How does a small helical protein hold on to a surface that mixes oily rings with charged side chains? Nonpolar groups gain from being covered, while polar groups need new partners for the water they give up. That is the problem posed by this site on the frataxin-like protein from Holospora, which is made mostly of helices, with strands and loops alongside.

The target's sequence is: MFAEFAQILLDEIFSRIHAFESILSWDINERSGVLEVKIPAVPSVYLIHQHNTLEQIWLSSPLSGGWHFTFDASSNTWYDTRKKYPFFLMLFSEFKPHIPKSLWIDSLLKEHKVSV

The starting binder, with 67 residues in three helices, is: MLEKYFSPREQRFFRLLEKIIELLEKLFSGEISELEFYQKVEKEMNKSGMISMQLFIIIQDIVEKNQ

Predicted structure:
Amino acid sequence: MFAEFAQILLDEIFSRIHAFESILSWDINERSGVLEVKIPAVPSVYLIHQHNTLEQIWLSSPLSGGWHFTFDASSNTWYDTRKKYPFFLMLFSEFKPHIPKSLWIDSLLKEHKVSV
Amino acid sequence: MLEKYFSPREQRFFRLLEKIIELLEKLFSGEISELEFYQKVEKEMNKSGMISMQLFIIIQDIVEKNQ
């Protein structure tokens, strides 16, 4: 079901970046079928929303423009409609310059509850 | 082996890392393209239930530095 998988995607994105509101002063707004992410150093916003008629996730990036993603049930992955670029790779590669390296390892270990 | 020392979630994470290392080897040997590599990585993360921004960022850094 598109709507169910689309909501799972929006919730997954939110849960991965939610901590950055307090840590990095990101402004993250979630409402029905829409997720908006404002990164302080970026002049505009990321807008991610459901397109129910086409059954796609639409993403507006201030850096790379518009993206349309479709869900592939066999791989459980969202791919862009043009080059089949996978969703999280696209989004997180654009977020990478804004995440201090000091947070990369420590956050990863805590996220997966690996004792050190 | 891993069951002795790590939780089920930690065990899933380590198995995911093993798969990613195998994919990196295929990428650097030229067996698969960069697009194929990232498609397979994200597929593995989605199937394991372990989407991780930090892991994606680390992987991307490794790939960029080895081009």

All structures and binding changes here come from a computational model, and none has been observed in an experiment. Each candidate is made from, and compared with, the best design so far, called the incumbent.

What happens with K43Y in the binder's second helix and I51Q in the following loop? Predicted binding is weaker. In the incumbent, Lys43 touches the target's Ser75, and Ile51 rests against its Glu12, Phe88 and Phe92. The candidate has no reliable placement, so its contacts are unknown, but a polar amide may suit those rings poorly.

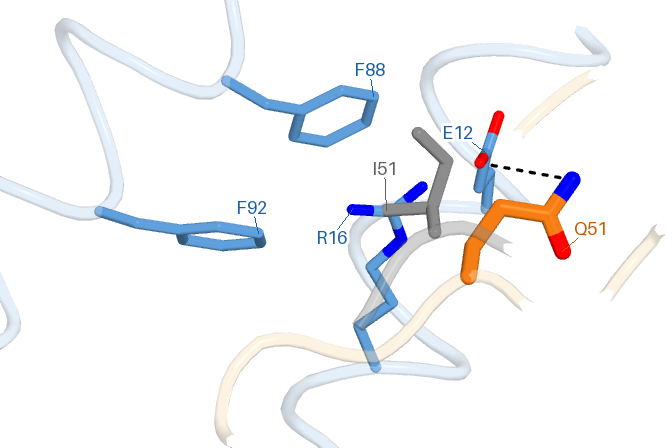
I51Q is shown with the target's Glu12, Arg16, Phe88 and Phe92, with the old side chain gray, the new one orange and target residues blue. The close-ups each come from a single predicted structure, whose polar contacts are dashed; the text follows the consensus of the predictions, so the two can differ.

What about I51Y, paired with Q39N in the second helix? Predicted binding is much weaker, and the model cannot settle on an arrangement. The binder's Gln39 normally touches the target's Tyr79 and Pro86 and hydrogen-bonds to the Lys84 backbone. Asparagine may fall short, or tyrosine may crowd the space Ile51 fills.

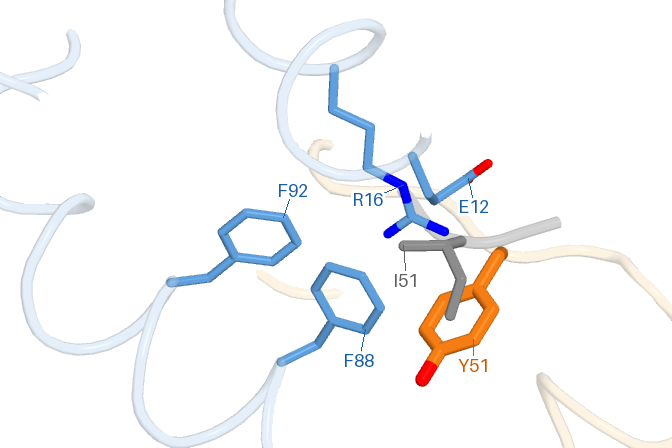
I51Y is shown with the target's Glu12, Arg16, Phe88 and Phe92.

How do R9S in the first helix and Q60W in the third fare? They make predicted binding much weaker. The binder's Arg9 only grazes the target's Glu111 and His112, while Gln60 lies against its Ser93. Tryptophan may be too bulky there, though without a dependable structure neither mutation can be blamed.

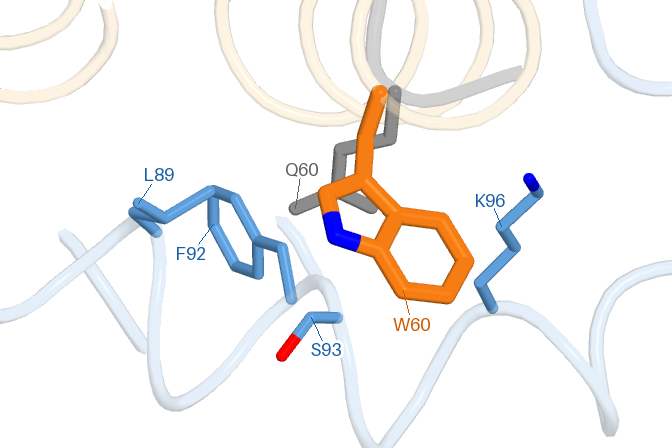
Q60W, laid onto the earlier design's pose, is shown with the target's Leu89, Phe92, Ser93 and Lys96.

Does I58M, in the third helix, make a difference? Predicted binding is about the same. Isoleucine touches the target's Trp104, whereas methionine touches Leu108, apparently an even trade between nonpolar contacts. The starting design remains the incumbent.

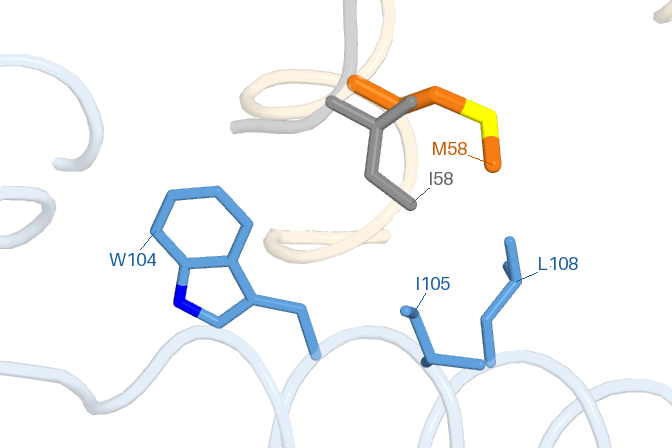
I58M is shown with the target's Trp104, Ile105 and Leu108.

What follows from S52Y and M53D, where the loop meets the third helix? Predicted binding becomes far weaker, with no trustworthy pose. The binder's Ser52 hardly meets the target, but Met53 sits among its Phe20, Phe92, Phe95 and Ile99. Burying a carboxylate in such oily surroundings is probably costly, and the large tyrosine may add to the trouble.

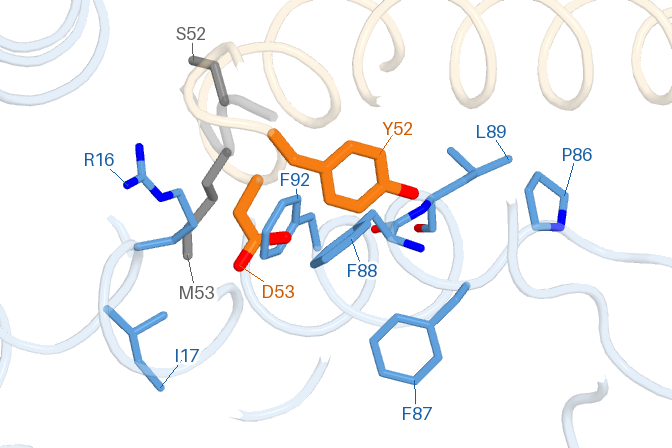
M53D and S52Y, laid onto the earlier design's pose, are shown with target residues including Arg16, Ile17, Phe88 and Phe92.

How does the second helix respond to Q39R and E42M? The pair gives weaker predicted binding and an uncertain placement. In the incumbent, Glu42 touches the target's Thr77, Pro86 and Phe88 and hydrogen-bonds to the backbone of Phe87, Phe88 and Leu89. These begin a helix, where exposed NH groups welcome a negative charge. Methionine offers none, and arginine may also disturb Gln39's backbone bond.

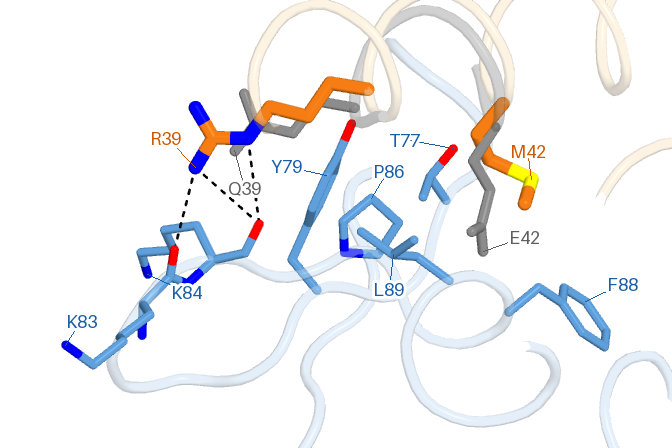
E42M and Q39R are shown with target residues including Tyr79, Lys84, Pro86 and Phe88.

And E42D alone, which keeps the charge? Predicted binding is much weaker, and no convincing complex emerges. Aspartate is one carbon shorter than glutamate, which suggests that the carboxylate must reach a precise distance to meet the target's backbone at Phe87 through Leu89.

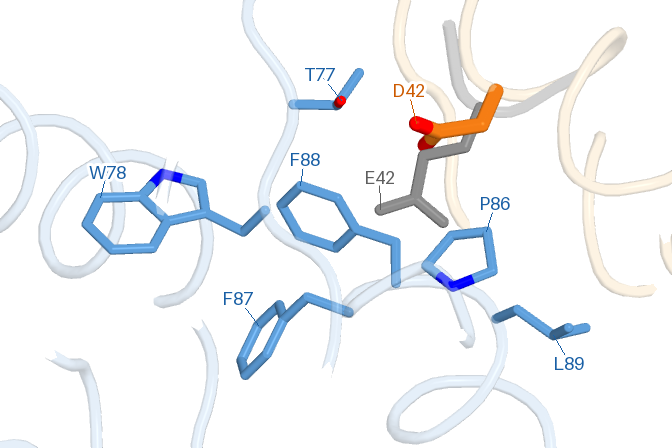
E42D is shown with the target's Thr77, Pro86, Phe87, Phe88 and Leu89.

What do Q54F and I57M do in the third helix? Predicted binding is much stronger, and this candidate becomes the incumbent. The binder's Phe54 keeps glutamine's contacts with the target's Trp104, Ser107 and Leu108, adds Phe20, Ile99 and Glu111, and forms a backbone hydrogen bond to Glu111. Met57 keeps isoleucine's contacts with Lys96 and Trp104 and adds Ile99. Elsewhere, the binder's Arg9 engages Glu111 through Lys113, while its Phe14 leaves Val114. Fuller coverage of the nonpolar patch likely explains the gain, which belongs to the pair.

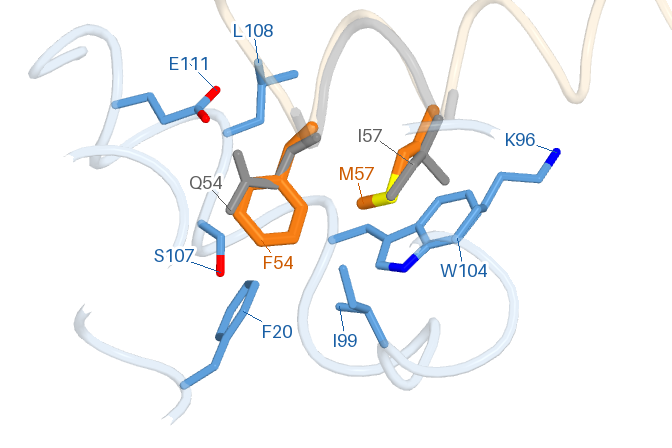
Q54F and I57M are shown with target residues including Phe20, Ile99, Trp104 and Leu108.

Where do Y38H, in the second helix, and M53R lead? They lead to far weaker predicted binding and an unresolved pose. The binder's Tyr38 covers the target's Leu89, which histidine may do less well. Met53 now touches Ile17 along with its earlier partners, so arginine, like aspartate, would bring a charge into a largely nonpolar pocket.

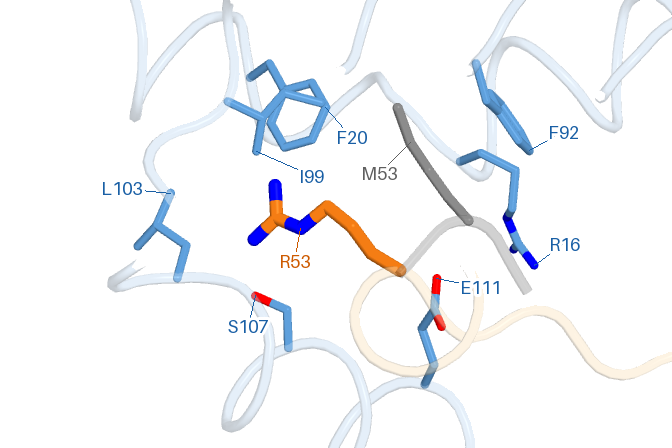
M53R, laid onto the earlier design's pose, is shown with target residues including Arg16, Phe20, Phe92 and Ile99.

What if E42D is combined with F54L? Predicted binding is much weaker, and the model is unsure where the binder sits. Leucine may cover less of the target's Phe20 and Trp104 than the ring does, but E42D was already damaging alone, so this says little about position 54.

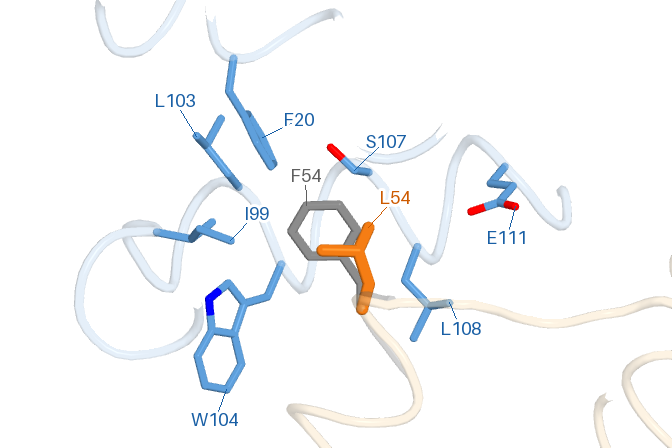
F54L is shown with target residues including Phe20, Ile99, Trp104 and Leu108.

How does F56M, in the third helix, compare? Predicted binding is stronger, and the mutation is carried forward. Phenylalanine touches the target's Phe88, Leu89 and Phe92, while methionine keeps only Phe92. However, the binder's Met53 now reaches Arg16, and its Gln60 touches Leu89 and hydrogen-bonds to that residue's backbone. A slimmer, flexible side chain may let its neighbours settle closer.

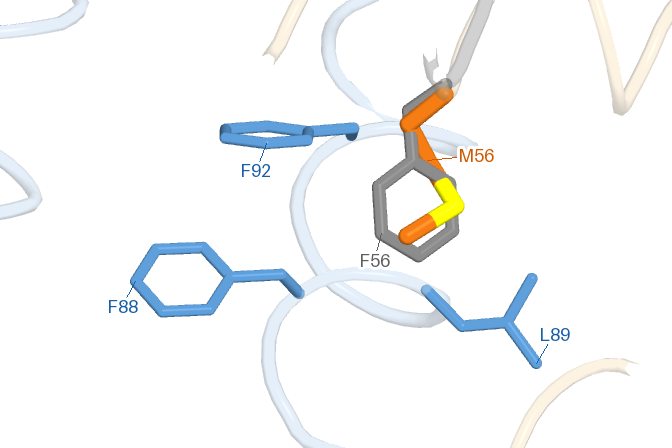
F56M is shown with the target's Phe88, Leu89 and Phe92.

What comes of R9H with I58F? The result is much weaker predicted binding. His9 hydrogen-bonds to the target's His112 but lacks arginine's bond to the Glu111 backbone and its contact with Lys113. Phe58 adds Ile105 and Leu108 to the existing Trp104 contact. Meanwhile the binder's Met50 leaves Glu111, Ile51 loses a backbone bond to Glu12, and Met53 leaves Phe95, so local gains may come at the cost of the overall fit.

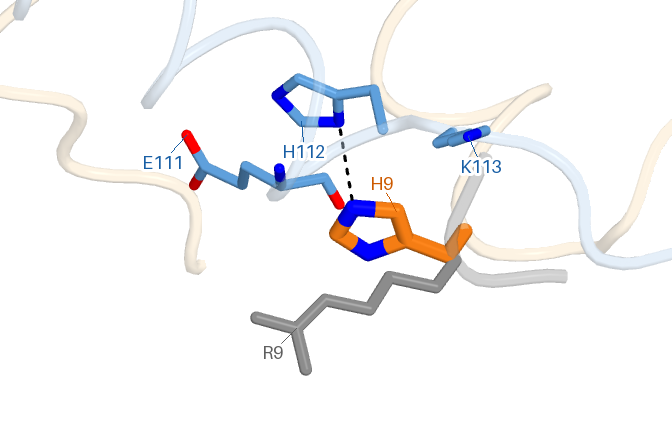
R9H is shown with the target's Glu111, His112 and Lys113.

How does E42D alone behave in the present incumbent? Predicted binding is again far weaker. Asp42 touches only the target's Pro86, with none of glutamate's backbone bonds. The binder's Asn46 also leaves Asn76 and its Gln39 leaves Tyr79, although Met50 gains His112. Glutamate's reach seems to position this whole stretch of helix.

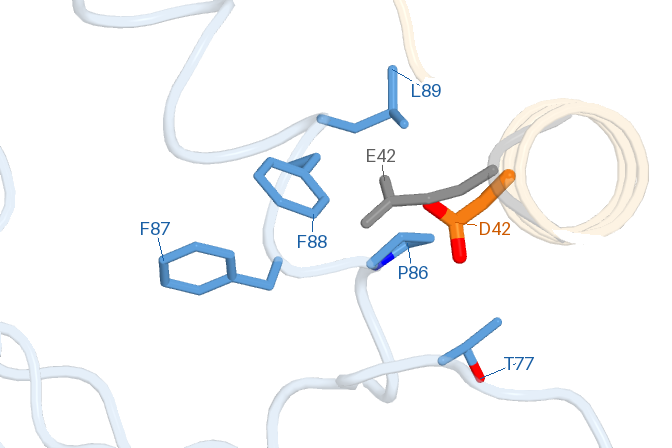
E42D is shown with the target's Thr77, Pro86, Phe87, Phe88 and Leu89.

What about M53L and L55F, both in the third helix? Predicted binding is much weaker, with no firm placement. The binder's Leu55 merely brushes the target's Leu108 and Glu111, while Met53 extends among Ile17, Phe20, Phe92 and Phe95. Leucine is nonpolar too, so methionine's unbranched shape may matter, unless the added ring at 55 is responsible.

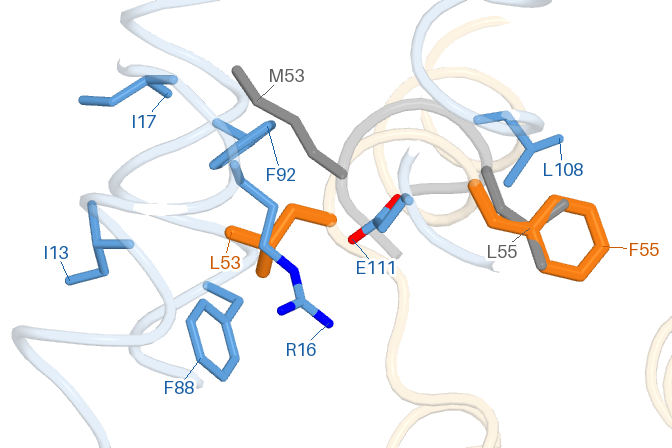
M53L and L55F are shown with target residues including Arg16, Ile17, Phe92 and Leu108.

What is the effect of F37L in the second helix? It makes predicted binding far weaker, though neither side chain steadily touches the target. The binder's Gln39 loses Tyr79 and its bond to Lys84, and Glu42 loses its bond to Phe87, while Ser52 gains His112. Direct contacts cannot explain this, but Phe37 may support the helix from within the binder.

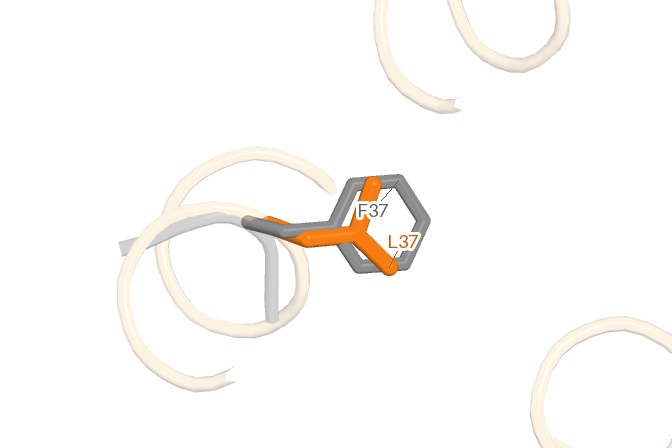
F37L is shown with no target residue close enough to be drawn.

And L35F, in the same helix? Predicted binding is much weaker. Leucine rests on the target's Tyr85, whereas phenylalanine moves onto Pro86. The binder's Gln39 and Glu42 both lose Pro86, and Gln39 loses its Lys84 bond, although Ser52 gains His112. The ring appears to displace useful neighbours.

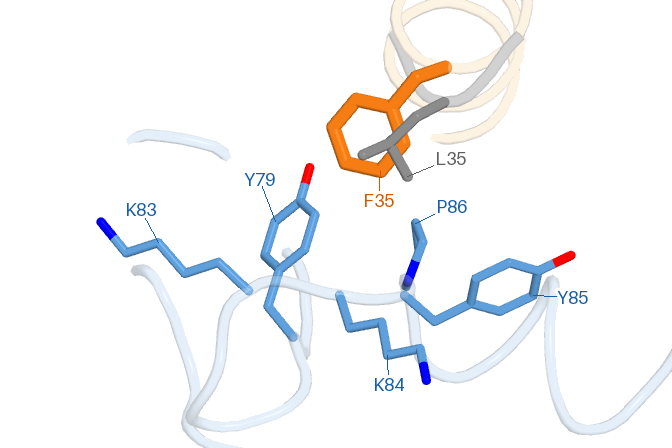
L35F is shown with the target's Tyr79, Lys84, Tyr85 and Pro86.

What do M1S, at the binder's tip, and K43E bring? They give stronger predicted binding, and both join the incumbent. Position 1 has no lasting target contact before or after. Glu43 keeps lysine's contact with the target's Ser75 and also touches and hydrogen-bonds to Tyr79. A carboxylate suits a tyrosine hydroxyl, making this the likelier source of the gain, though it is never tested alone.

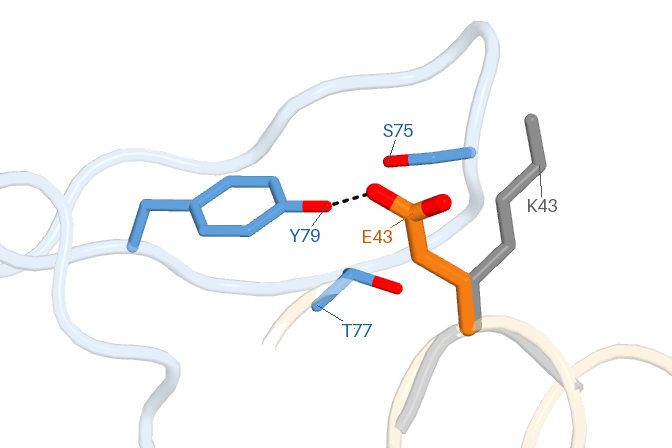
K43E is shown with the target's Ser75, Thr77 and Tyr79.

How does F54L fare alongside D61S in the third helix? Predicted binding turns much weaker. Leu54 keeps the target's Trp104, Ser107 and Leu108 but loses Phe20, Ile99 and Glu111. Ser61 hydrogen-bonds to Lys96, where aspartate forms salt bridges with Lys96 and Lys101 and touches Trp104. The binder's Arg9 also leaves His112 and Lys113, while Met50 gains His112 and Met53 gains Ile99. Both lost coverage and lost charge pairing probably contribute.

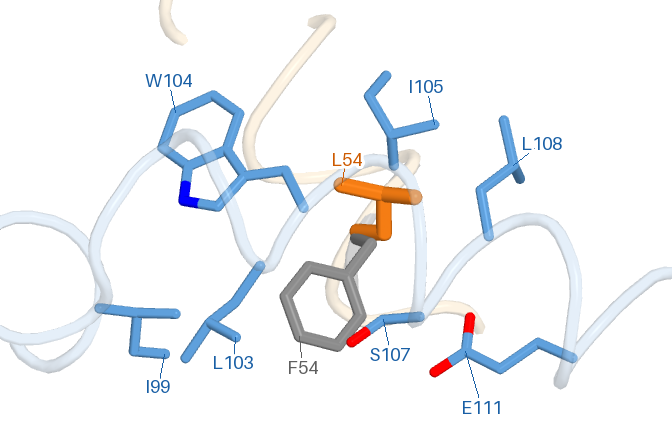
F54L is shown with target residues including Ile99, Trp104, Leu108 and Glu111.

What happens when E42D accompanies M50F in the loop? Predicted binding is far weaker, and the complex cannot be placed with confidence. The binder's Met50 normally touches the target's Glu111. The shortened acid at 42 could account for the result by itself, leaving the ring's effect unknown.

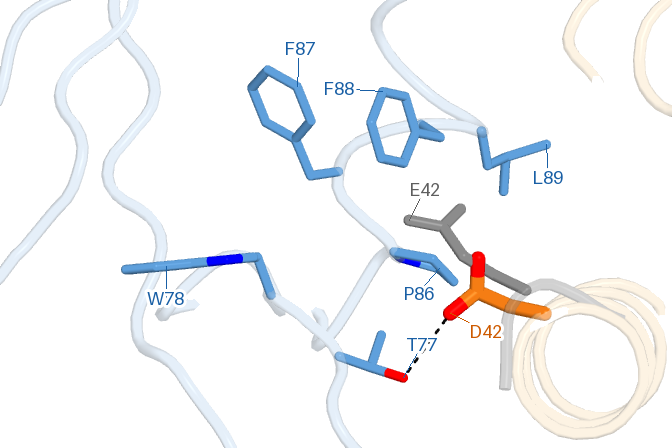
E42D is shown with the target's Thr77, Pro86, Phe87, Phe88 and Leu89.

The best design carries M1S, K43E, Q54F, F56M and M57 in place of Ile57 (I57M). Its predicted binding is much stronger than that of the starting design, and its interface is modelled with confidence.

Its sequence is: SLEKYFSPREQRFFRLLEKIIELLEKLFSGEISELEFYQKVEEEMNKSGMISMFLMMIIQDIVEKNQ

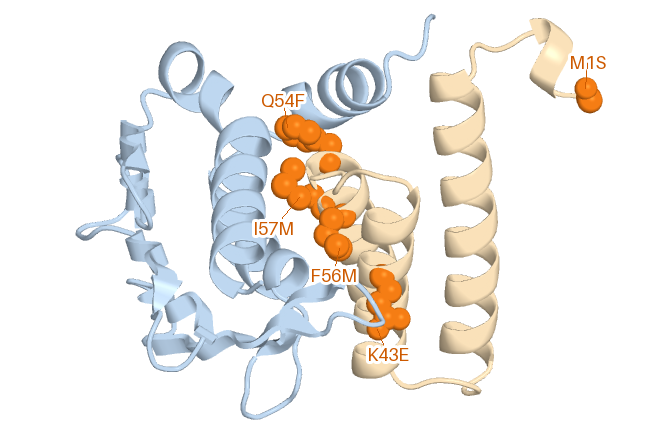
The whole final complex is shown with the target pale blue, the binder pale orange and the side chains that differ from the start as orange spheres.

So what does this target want? The predictions favor nonpolar side chains over its Phe20, Phe92, Ile99, Trp104 and Leu108: on the binder, an aromatic ring at 54, flexible methionines at 53, 56 and 57, and isoleucine at 51. They favor glutamate at 42, long enough to reach the target's backbone at Phe87 through Leu89, flanked by the binder's Gln39 and Asn46. Acids also appear to suit binder position 43, beside the target's Tyr79, and position 61, beside its Lys96 and Lys101.

The clearest things to avoid, each tested alone, are aspartate at 42, phenylalanine at 35 and leucine at 37, even though that position makes no steady contact. Paired mutations argue more tentatively against charge or branching at 53, polar side chains at 51, a smaller residue at 54, and new rings at 58 or 60. Throughout, the model favors side chains that fill their own space while leaving their neighbours' contacts intact.